# Mutations in an antibody Fv against a ribosome-associated heat shock protein

The target is a ribosome-associated heat shock protein from Thermotogota, implicated in recycling of the 50S subunit.

Target sequence (residues cited without a prefix): MRLDKFLKTNRIIKRRTVAQEVAKAGLVKKDGRILKPSYEVKPGDILEVSYGRRTLKILVTDDMKYQILEERFRGDEDEESN

Starting Fv (heavy chain H: and light chain L:, each numbered sequentially): VH: QVQLQESGPGLVKPSETLSLTCTVSGGSISSSLYSWGWIRQPPGKGLEWIGSIFYSGTALYNPSLKSRVTISVDTSKNQFSLKMNSMTAADTAVYYCARGGLPGPSSGGFRSADVFGYWGQGTLVTVSS VL: QSALTQPPSVSGAPGQRVAISCTGSSALIGEDSRVHWYQQLPRTAPKLLIYGNSNRASGVPDRFSGSQSGTSASLVITGLQPEDEADYFCQSFDYSAKYAVFGTGTKVTVL

Here is the predicted structure of the unmutated complex.
């Protein structure tokens, strides 16, 4: 499954075009390496996703879902837009 | 408040299988935000992580123990369990169950399943020859 | 597996400062890893003291502080009190190898 589709399907990022843009911006990593939107996600991958002020580390499960390992927010974290 | 309590035998014969259960009260085991861990401590020695499980059944294991350890979750009983095969004298330890996650409400914009915020009181397991 | 190494013991008189080091590989202590600290009073379970390198858990006095630099983390106790006599463990998670590691432990003695 492509990374951009994985992020959208699991509702980590609502829209696939936004997931693609986030990955292109270098905001999705595995083992410190930036992943392309076309990266083939595998069970057991630990991915770091930064979107907005939120950073997630997730474990990809065998059913192509995920478990949260860490979640943090950067700076003063209220979203300006609602 | 979340509370964890270990239960199981205090004495195990060499080569036999240890089975321990952790009962969770004051909170639900069914959460994508927490992990459920087993940690042991030989008398007078340090802490060793055995493994952790999420309520989905996904588990992570200490690579040195993985071949003989199984962790499972029973969400209907609000419990998770440890099974360890081929016990030896070296496995004599206090066994703790723990919740991976911060104690109390997460209000500071940081959550982690890799920090153990709540611990059971521990149960001594002796492997006698 | 990589280890987190701590001094076996440190000591201080009441009111003094003690520091406990925790050293390891860059996979365990570094940019992508958080170090946590636990206090274990005699014959009790460990209790979370510091999380995410430097955040105090609820109810932990501000004389306890944590920091991380390079491949080293440090727990500092200022104004040492008799009730601080305990074992202290650091802990991290290696996200690449998918396992948690506890430090070797440090006994703090109050003189």
């Amino acid at each position: 499954m492509r990374l951009d589709k994985f992020l959208k399907t699991n509702r980590i990022i609502k829209r696939r075009t936004v997931a693609q843009e986030v990955a292109k911006a270098g905001l999705v990593k595995k083992d410190g390496r930036i992943l392309k939107p076309s990266y083939e996600v595998k069970p057991g991958d630990i991915l770091e996703v930064s979107y907005g002020r939120r950073t997630l580390k997730i474990l990809v499960t065998d059913d192509m879902k995920y478990q949260i390992l860490e979640e943090r927010f950067r700076g003063d974290e209220d979203e300006e837009s609602n | 408040q979340v509370q964890l309590q270990e239960s199981g035998p205090g004495l195990v014969k060499p080569s036999e299988t240890l089975s321990l259960t952790c009962t969770v009260s004051g909170g639900s085991i069914s959460s994508s935000l927490y992990s459920w861990g087993w940690i042991r401590q030989p008398p007078g020695k340090g802490l060793e992580w055995i493994g952790s499980i999420f309520y989905s059944g996904t588990a992570l294991y200490n690579p040195s123990l993985k071949s003989r350890v199984t962790i499972s979750v029973d969400t209907s009983k609000n419990q998770f369990s440890l099974k360890m095969n081929s016990m030896t004298a070296a496995d004599t330890a206090v066994y703790y169950c723990a919740r991976g996650g911060l104690p109390g409400p997460s209000s500071g914009g940081f959550r982690s399943a890799d920090v153990f915020g709540y611990w059971g009181q521990g149960t001594l397991v002796t492997v006698s020859s | 597996q990589s280890a987190l190494t701590q001094p076996p013991s440190v000591s201080g008189a009441p009111g003094q400062r003690v520091a406990i080091s925790c050293t390891g590989s860059s996979a365990l202590i570094g940019e992508d890893s958080r170090v946590h600290w636990y206090q274990q009073l005699p014959r009790t379970a460990p209790k979370l003291l510091i999380y995410g390198n430097s955040n105090r858990a609820s109810g932990v006095p501000d004389r306890f502080s944590g920091s991380q630099s390079g491949t080293s983390a440090s727990l500092v106790i200022t104004g040492l009190q008799p009730e601080d006599e305990a074992d202290y463990f650091c802990q991290s998670f290696d996200y690449s190898a998918k396992y948690a590691v506890f430090g070797t432990g440090t006994k703090v003695t109050v003189l």

All structures here are computed, and every effect on binding is a prediction rather than a measurement.

## Trial 1: H:T58V and H:G109T

In the starting design, the first incumbent, H:T58 in CDR-H2 rests against target residues L59 and T61, while H:G109 in CDR-H3 forms a backbone hydrogen bond with F73. With H:T58V and H:G109T, predicted affinity is maintained, and the incumbent stays.

Both new residues keep these contacts. Valine resembles threonine in shape, and a backbone bond needs no particular side chain, which may explain the tolerance.

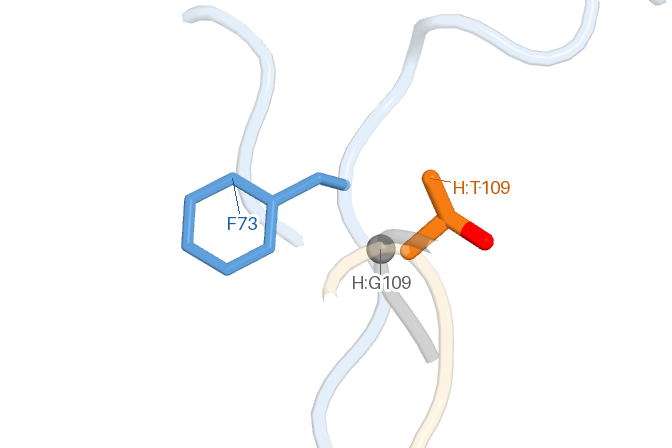
H:G109T beside F73, with the old side chain in gray, the new one in orange and the target in blue. In every panel, a dashed line is a polar contact in that particular model; the text goes by what most predictions agree on, which may be fewer bonds.

## Trial 2: H:G109I and L:K98S

H:G109I adds bulk to the glycine bonded to F73. L:K98S shortens a CDR-L3 lysine that lies against I46 and hydrogen-bonds to the G44 backbone. Predicted affinity for this variant goes down.

The complex cannot be modeled reliably, so its contacts are unknown. Serine is probably too short to replace the lysine, but isoleucine could also contribute.

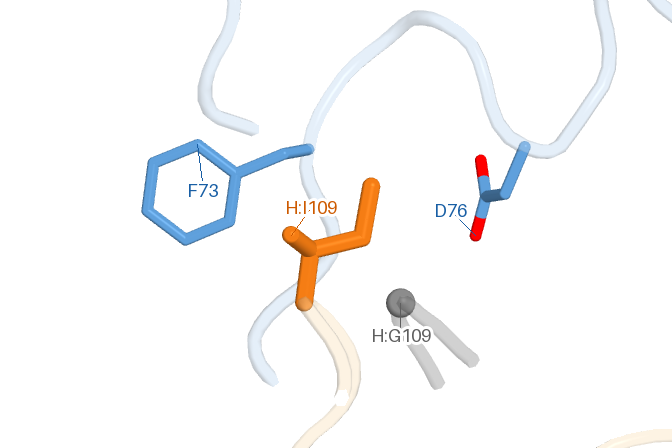
H:G109I with target residues F73 and D76.

## Trial 3: H:F110N

H:F110N replaces a CDR-H3 ring that sits against E70 and R72. Computed affinity shows no real departure from the incumbent, and the mutation is not kept.

Asparagine gives up the packing but hydrogen-bonds to the F73 backbone. The exchange appears roughly even, suggesting that an aromatic ring is optional here.

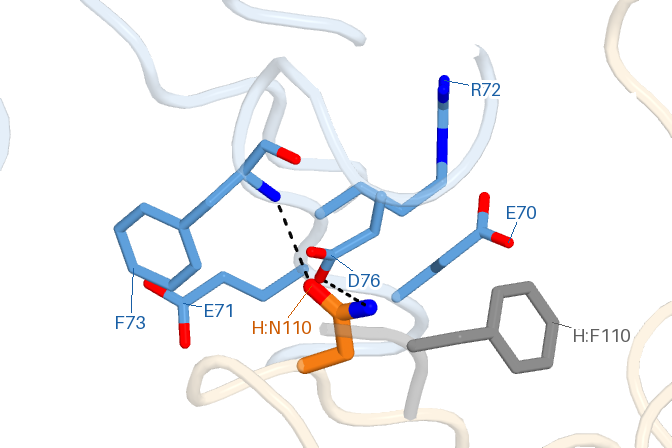
H:F110N with target residues E70, E71, R72, F73 and D76.

## Trial 4: H:F54N and H:R111G

H:F54 in CDR-H2 contacts Q67 and L69. H:R111 in CDR-H3 engages E71 through a backbone hydrogen bond, packing and a salt bridge, although it lies near the positive R54. With H:F54N and H:R111G, modeled association seems to deteriorate sharply.

No dependable binding geometry emerges. Loss of the ring, loss of the salt bridge and added loop flexibility are all plausible causes that this pairing cannot separate.

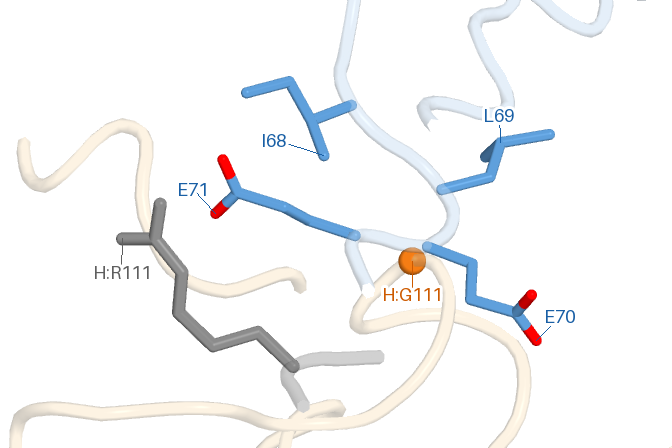
H:R111G, overlaid on the incumbent's pose, with target residues I68, L69, E70 and E71.

## Trial 5: H:L33Y and L:K98H

H:L33Y enlarges a CDR-H1 residue that only grazes I68, and L:K98H replaces the lysine contacting G44 and I46. Predicted affinity for the target worsens.

The variant's placement is uncertain. Histidine lacks lysine's reach and is mostly neutral, so it may not sustain the G44 bond. The tyrosine may also fit poorly.

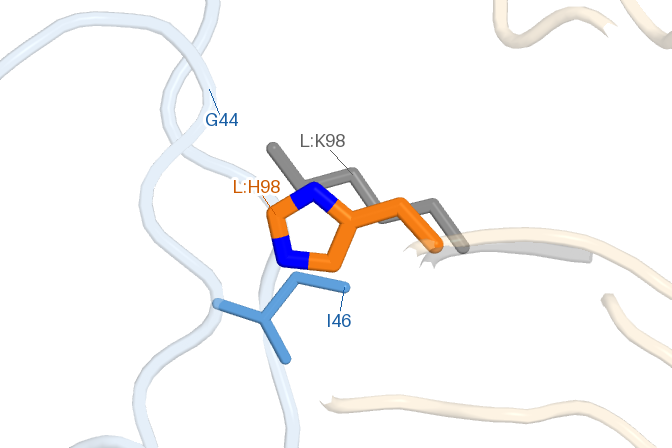
L:K98H with target residues G44 and I46.

## Trial 6: L:Y95R

L:Y95 in CDR-L3 nestles against I46, K57 and L69. Predicted affinity for the L:Y95R variant goes down.

The model yields no trustworthy contacts. A ring likely suits the nonpolar surface of I46, L69 and the K57 stem, whereas arginine would bring a flexible, positive side chain close to K57.

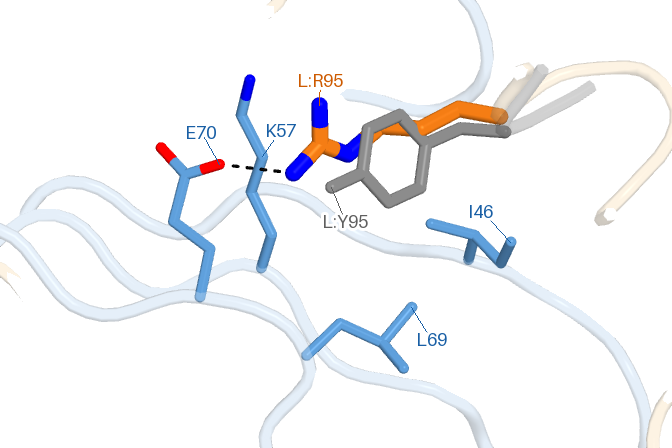
L:Y95R with target residues I46, K57, L69 and E70.

## Trial 7: H:S32F

H:S32F replaces a CDR-H1 serine in marginal contact with Q67 and I68. Expected affinity is about level with the incumbent, which is retained.

Phenylalanine settles against I68, but H:R111 loses its packing with E71, as does H:A113 with L69. The local gain seems to be offset in CDR-H3.

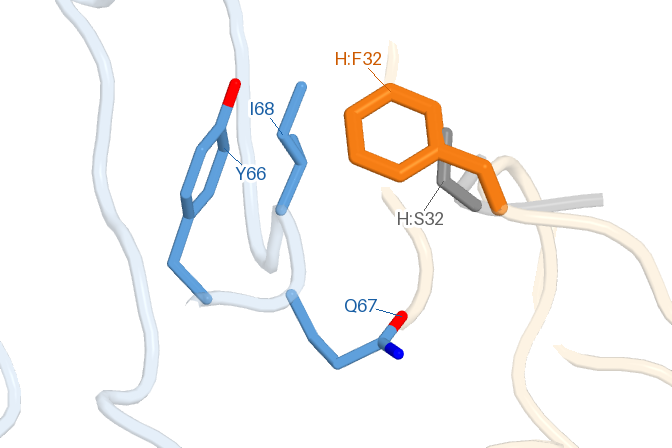
H:S32F with target residues Y66, Q67 and I68.

## Trial 8: H:S32K and L:K98E

H:S32K puts a positive charge at the serine bordering Q67 and I68, while L:K98E reverses the charge beside G44 and I46. With both, predicted association seems to deteriorate greatly.

The binding mode is unresolved. Glutamate cannot donate a hydrogen bond to the G44 backbone and may be repelled by D45, though the effect of H:S32K is not isolated.

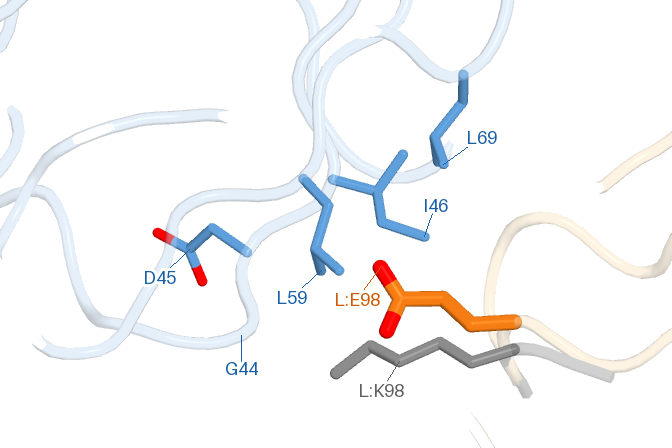
L:K98E, overlaid on the incumbent's pose, with target residues G44, D45, I46, L59 and L69.

## Trial 9: H:A113V and L:D32N

H:A113 in CDR-H3 touches L69 and shares a backbone hydrogen bond with it. L:D32 in CDR-L1 bonds to K57 through its own backbone but sits near the negative E48. With H:A113V and L:D32N, predicted affinity improves greatly, and this variant becomes the incumbent.

Valine keeps the L69 contacts, asparagine keeps the K57 bond without the charge conflict, and the H:S32 backbone gains a hydrogen bond to Q67. Fuller packing, valine's preference for extended backbones and reduced repulsion could all help, so neither mutation takes sole credit.

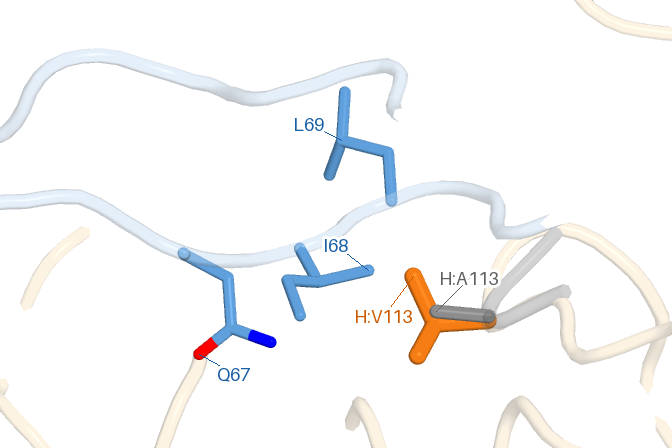
H:A113V with target residues Q67, I68 and L69.

## Trial 10: L:Y95E

In the new incumbent, L:Y95E replaces the ring lying against I46, K57 and L69. Predicted affinity goes down steeply.

No reliable complex is obtained. Although glutamate might pair with K57, both charges fare poorly at this position, which points to lost nonpolar packing as the shared cause.

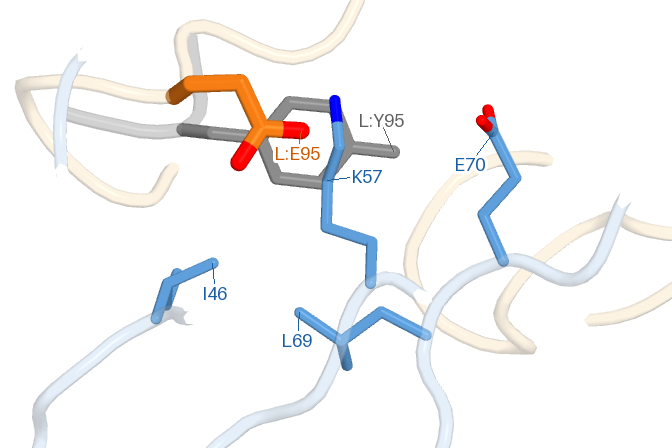
L:Y95E, overlaid on the incumbent's pose, with target residues I46, K57, L69 and E70.

## Trial 11: H:S112D

H:S112D changes a CDR-H3 serine that lightly brushes L69 and E70. Computed affinity shows a large decline from the incumbent.

The aspartate sits close to the negative E70. H:G109 loses its backbone bond with F73, and H:F110 its packing against E70. Repulsion probably shifts the loop, so even a residue with little contact can be tightly constrained.

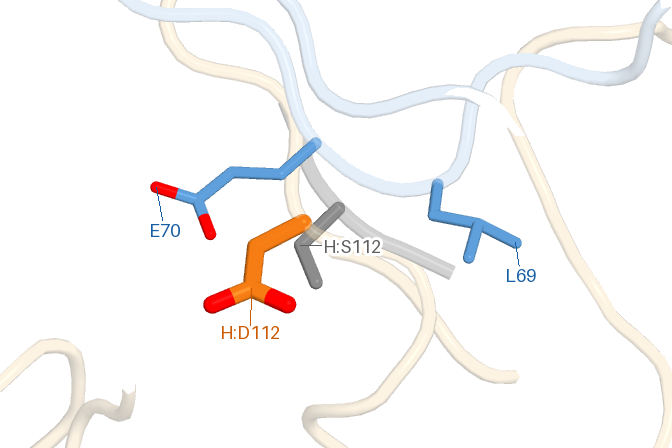
H:S112D with target residues L69 and E70.

## Trial 12: H:V113G

H:V113 meets L69 through both packing and a backbone hydrogen bond. With H:V113G, modeled association seems to deteriorate severely.

The binder can no longer be placed with confidence. Glycine offers no side chain to L69, and its flexibility likely makes backbone pairing with the target strand more costly.

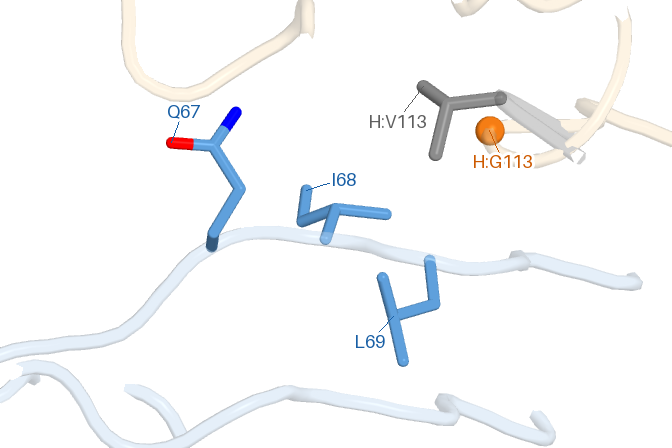
H:V113G with target residues Q67, I68 and L69.

## Trial 13: H:V113A and L:Y95R

H:V113A returns the valine against L69 to alanine, while L:Y95R removes the ring contacting I46, K57 and L69. Predicted affinity for the target worsens substantially.

New contacts cannot be assigned. L:Y95R is unfavorable alone in the starting design, and trimming valine may further uncover L69. The differing backgrounds leave each mutation's share uncertain.

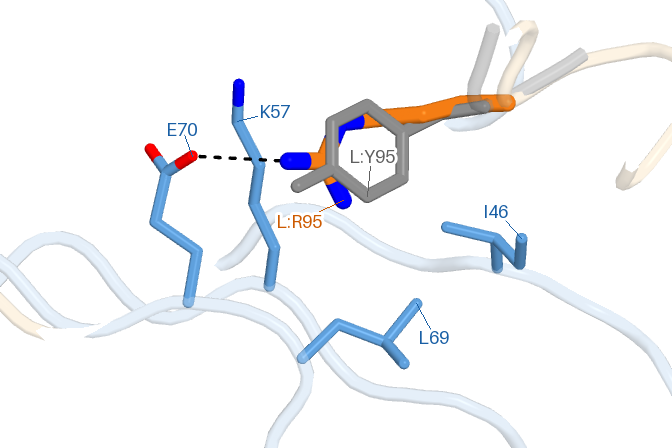
L:Y95R with target residues I46, K57, L69 and E70.

## Trial 14: H:L60S and L:K98I

H:L60 in CDR-H2 leans on target L59, and L:K98 contacts G44 and I46. Predicted affinity for the variant with H:L60S and L:K98I goes down sharply.

The modeled arrangement is too uncertain to interpret. Serine would offer L59 less nonpolar surface, and the isoleucine side chain cannot hydrogen-bond to G44. Either loss, or both, could be responsible.

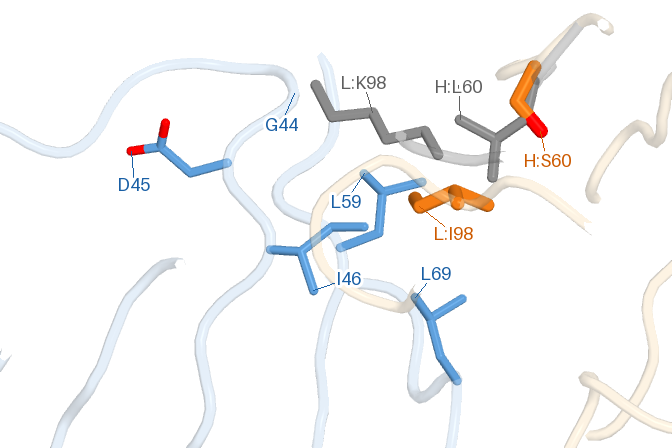
L:K98I and H:L60S, overlaid on the incumbent's pose, with target residues G44, D45, I46, L59 and L69.

## Trial 15: H:D114L

H:D114L replaces a CDR-H3 aspartate lying near the similarly charged E70. Computed affinity shows an improvement over the incumbent, and the mutation is kept.

Leucine rests against L69, and H:T58 regains contact with L59. The likely benefit combines relief of charge repulsion with additional nonpolar packing.

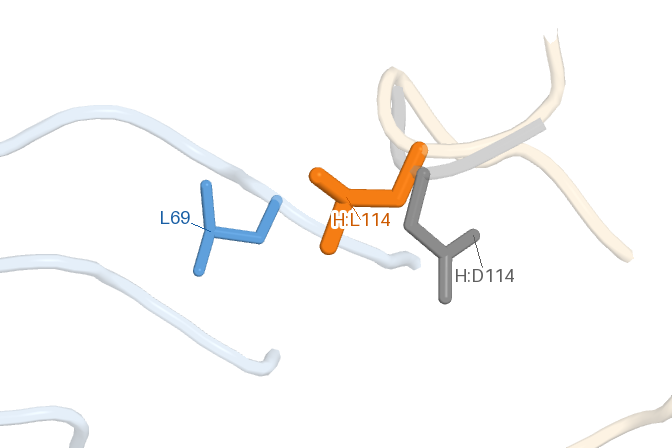
H:D114L with target residue L69.

## Final design: H:A113V, H:D114L and L:D32N

The best design carries these three mutations. Its interface is modeled with confidence, and its predicted binding is far better than that of the starting Fv.

Final sequence: VH: QVQLQESGPGLVKPSETLSLTCTVSGGSISSSLYSWGWIRQPPGKGLEWIGSIFYSGTALYNPSLKSRVTISVDTSKNQFSLKMNSMTAADTAVYYCARGGLPGPSSGGFRSVLVFGYWGQGTLVTVSS VL: QSALTQPPSVSGAPGQRVAISCTGSSALIGENSRVHWYQQLPRTAPKLLIYGNSNRASGVPDRFSGSQSGTSASLVITGLQPEDEADYFCQSFDYSAKYAVFGTGTKVTVL

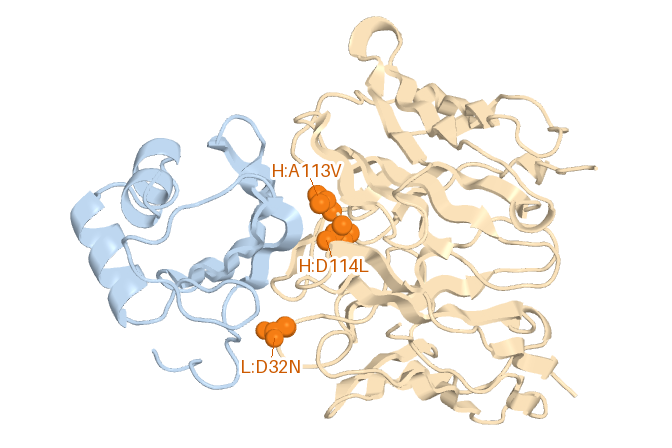
The final complex, with the target in pale blue, the binder in pale orange and side chains that differ from the start as orange spheres.

## What the predictions favor

The predictions favor a CDR-H3 that pairs with the target strand, using the backbones of H:G109, H:R111 and H:V113 to meet F73, E71 and L69. Arginine at H:111 adds a salt bridge to E71. Position H:110 accepts phenylalanine or asparagine, and H:109 tolerates threonine, at least alongside H:T58V.

The nonpolar patch of I46, L59 and L69 appears best served by aromatic rings at H:54 and L:95 and aliphatic side chains at H:60, H:113 and H:114. Lysine at L:98 both covers I46 and reaches the G44 backbone. Every variant replacing it has weaker predicted binding, although the evidence there, as at H:54, H:60 and H:111, comes only from paired mutations.

Near E70 and E48, the models prefer neutral residues: serine at H:112, leucine at H:114 and, tested only with H:A113V, asparagine at L:32. They argue against acidic side chains at those positions, either charge at L:95, and glycine at H:113.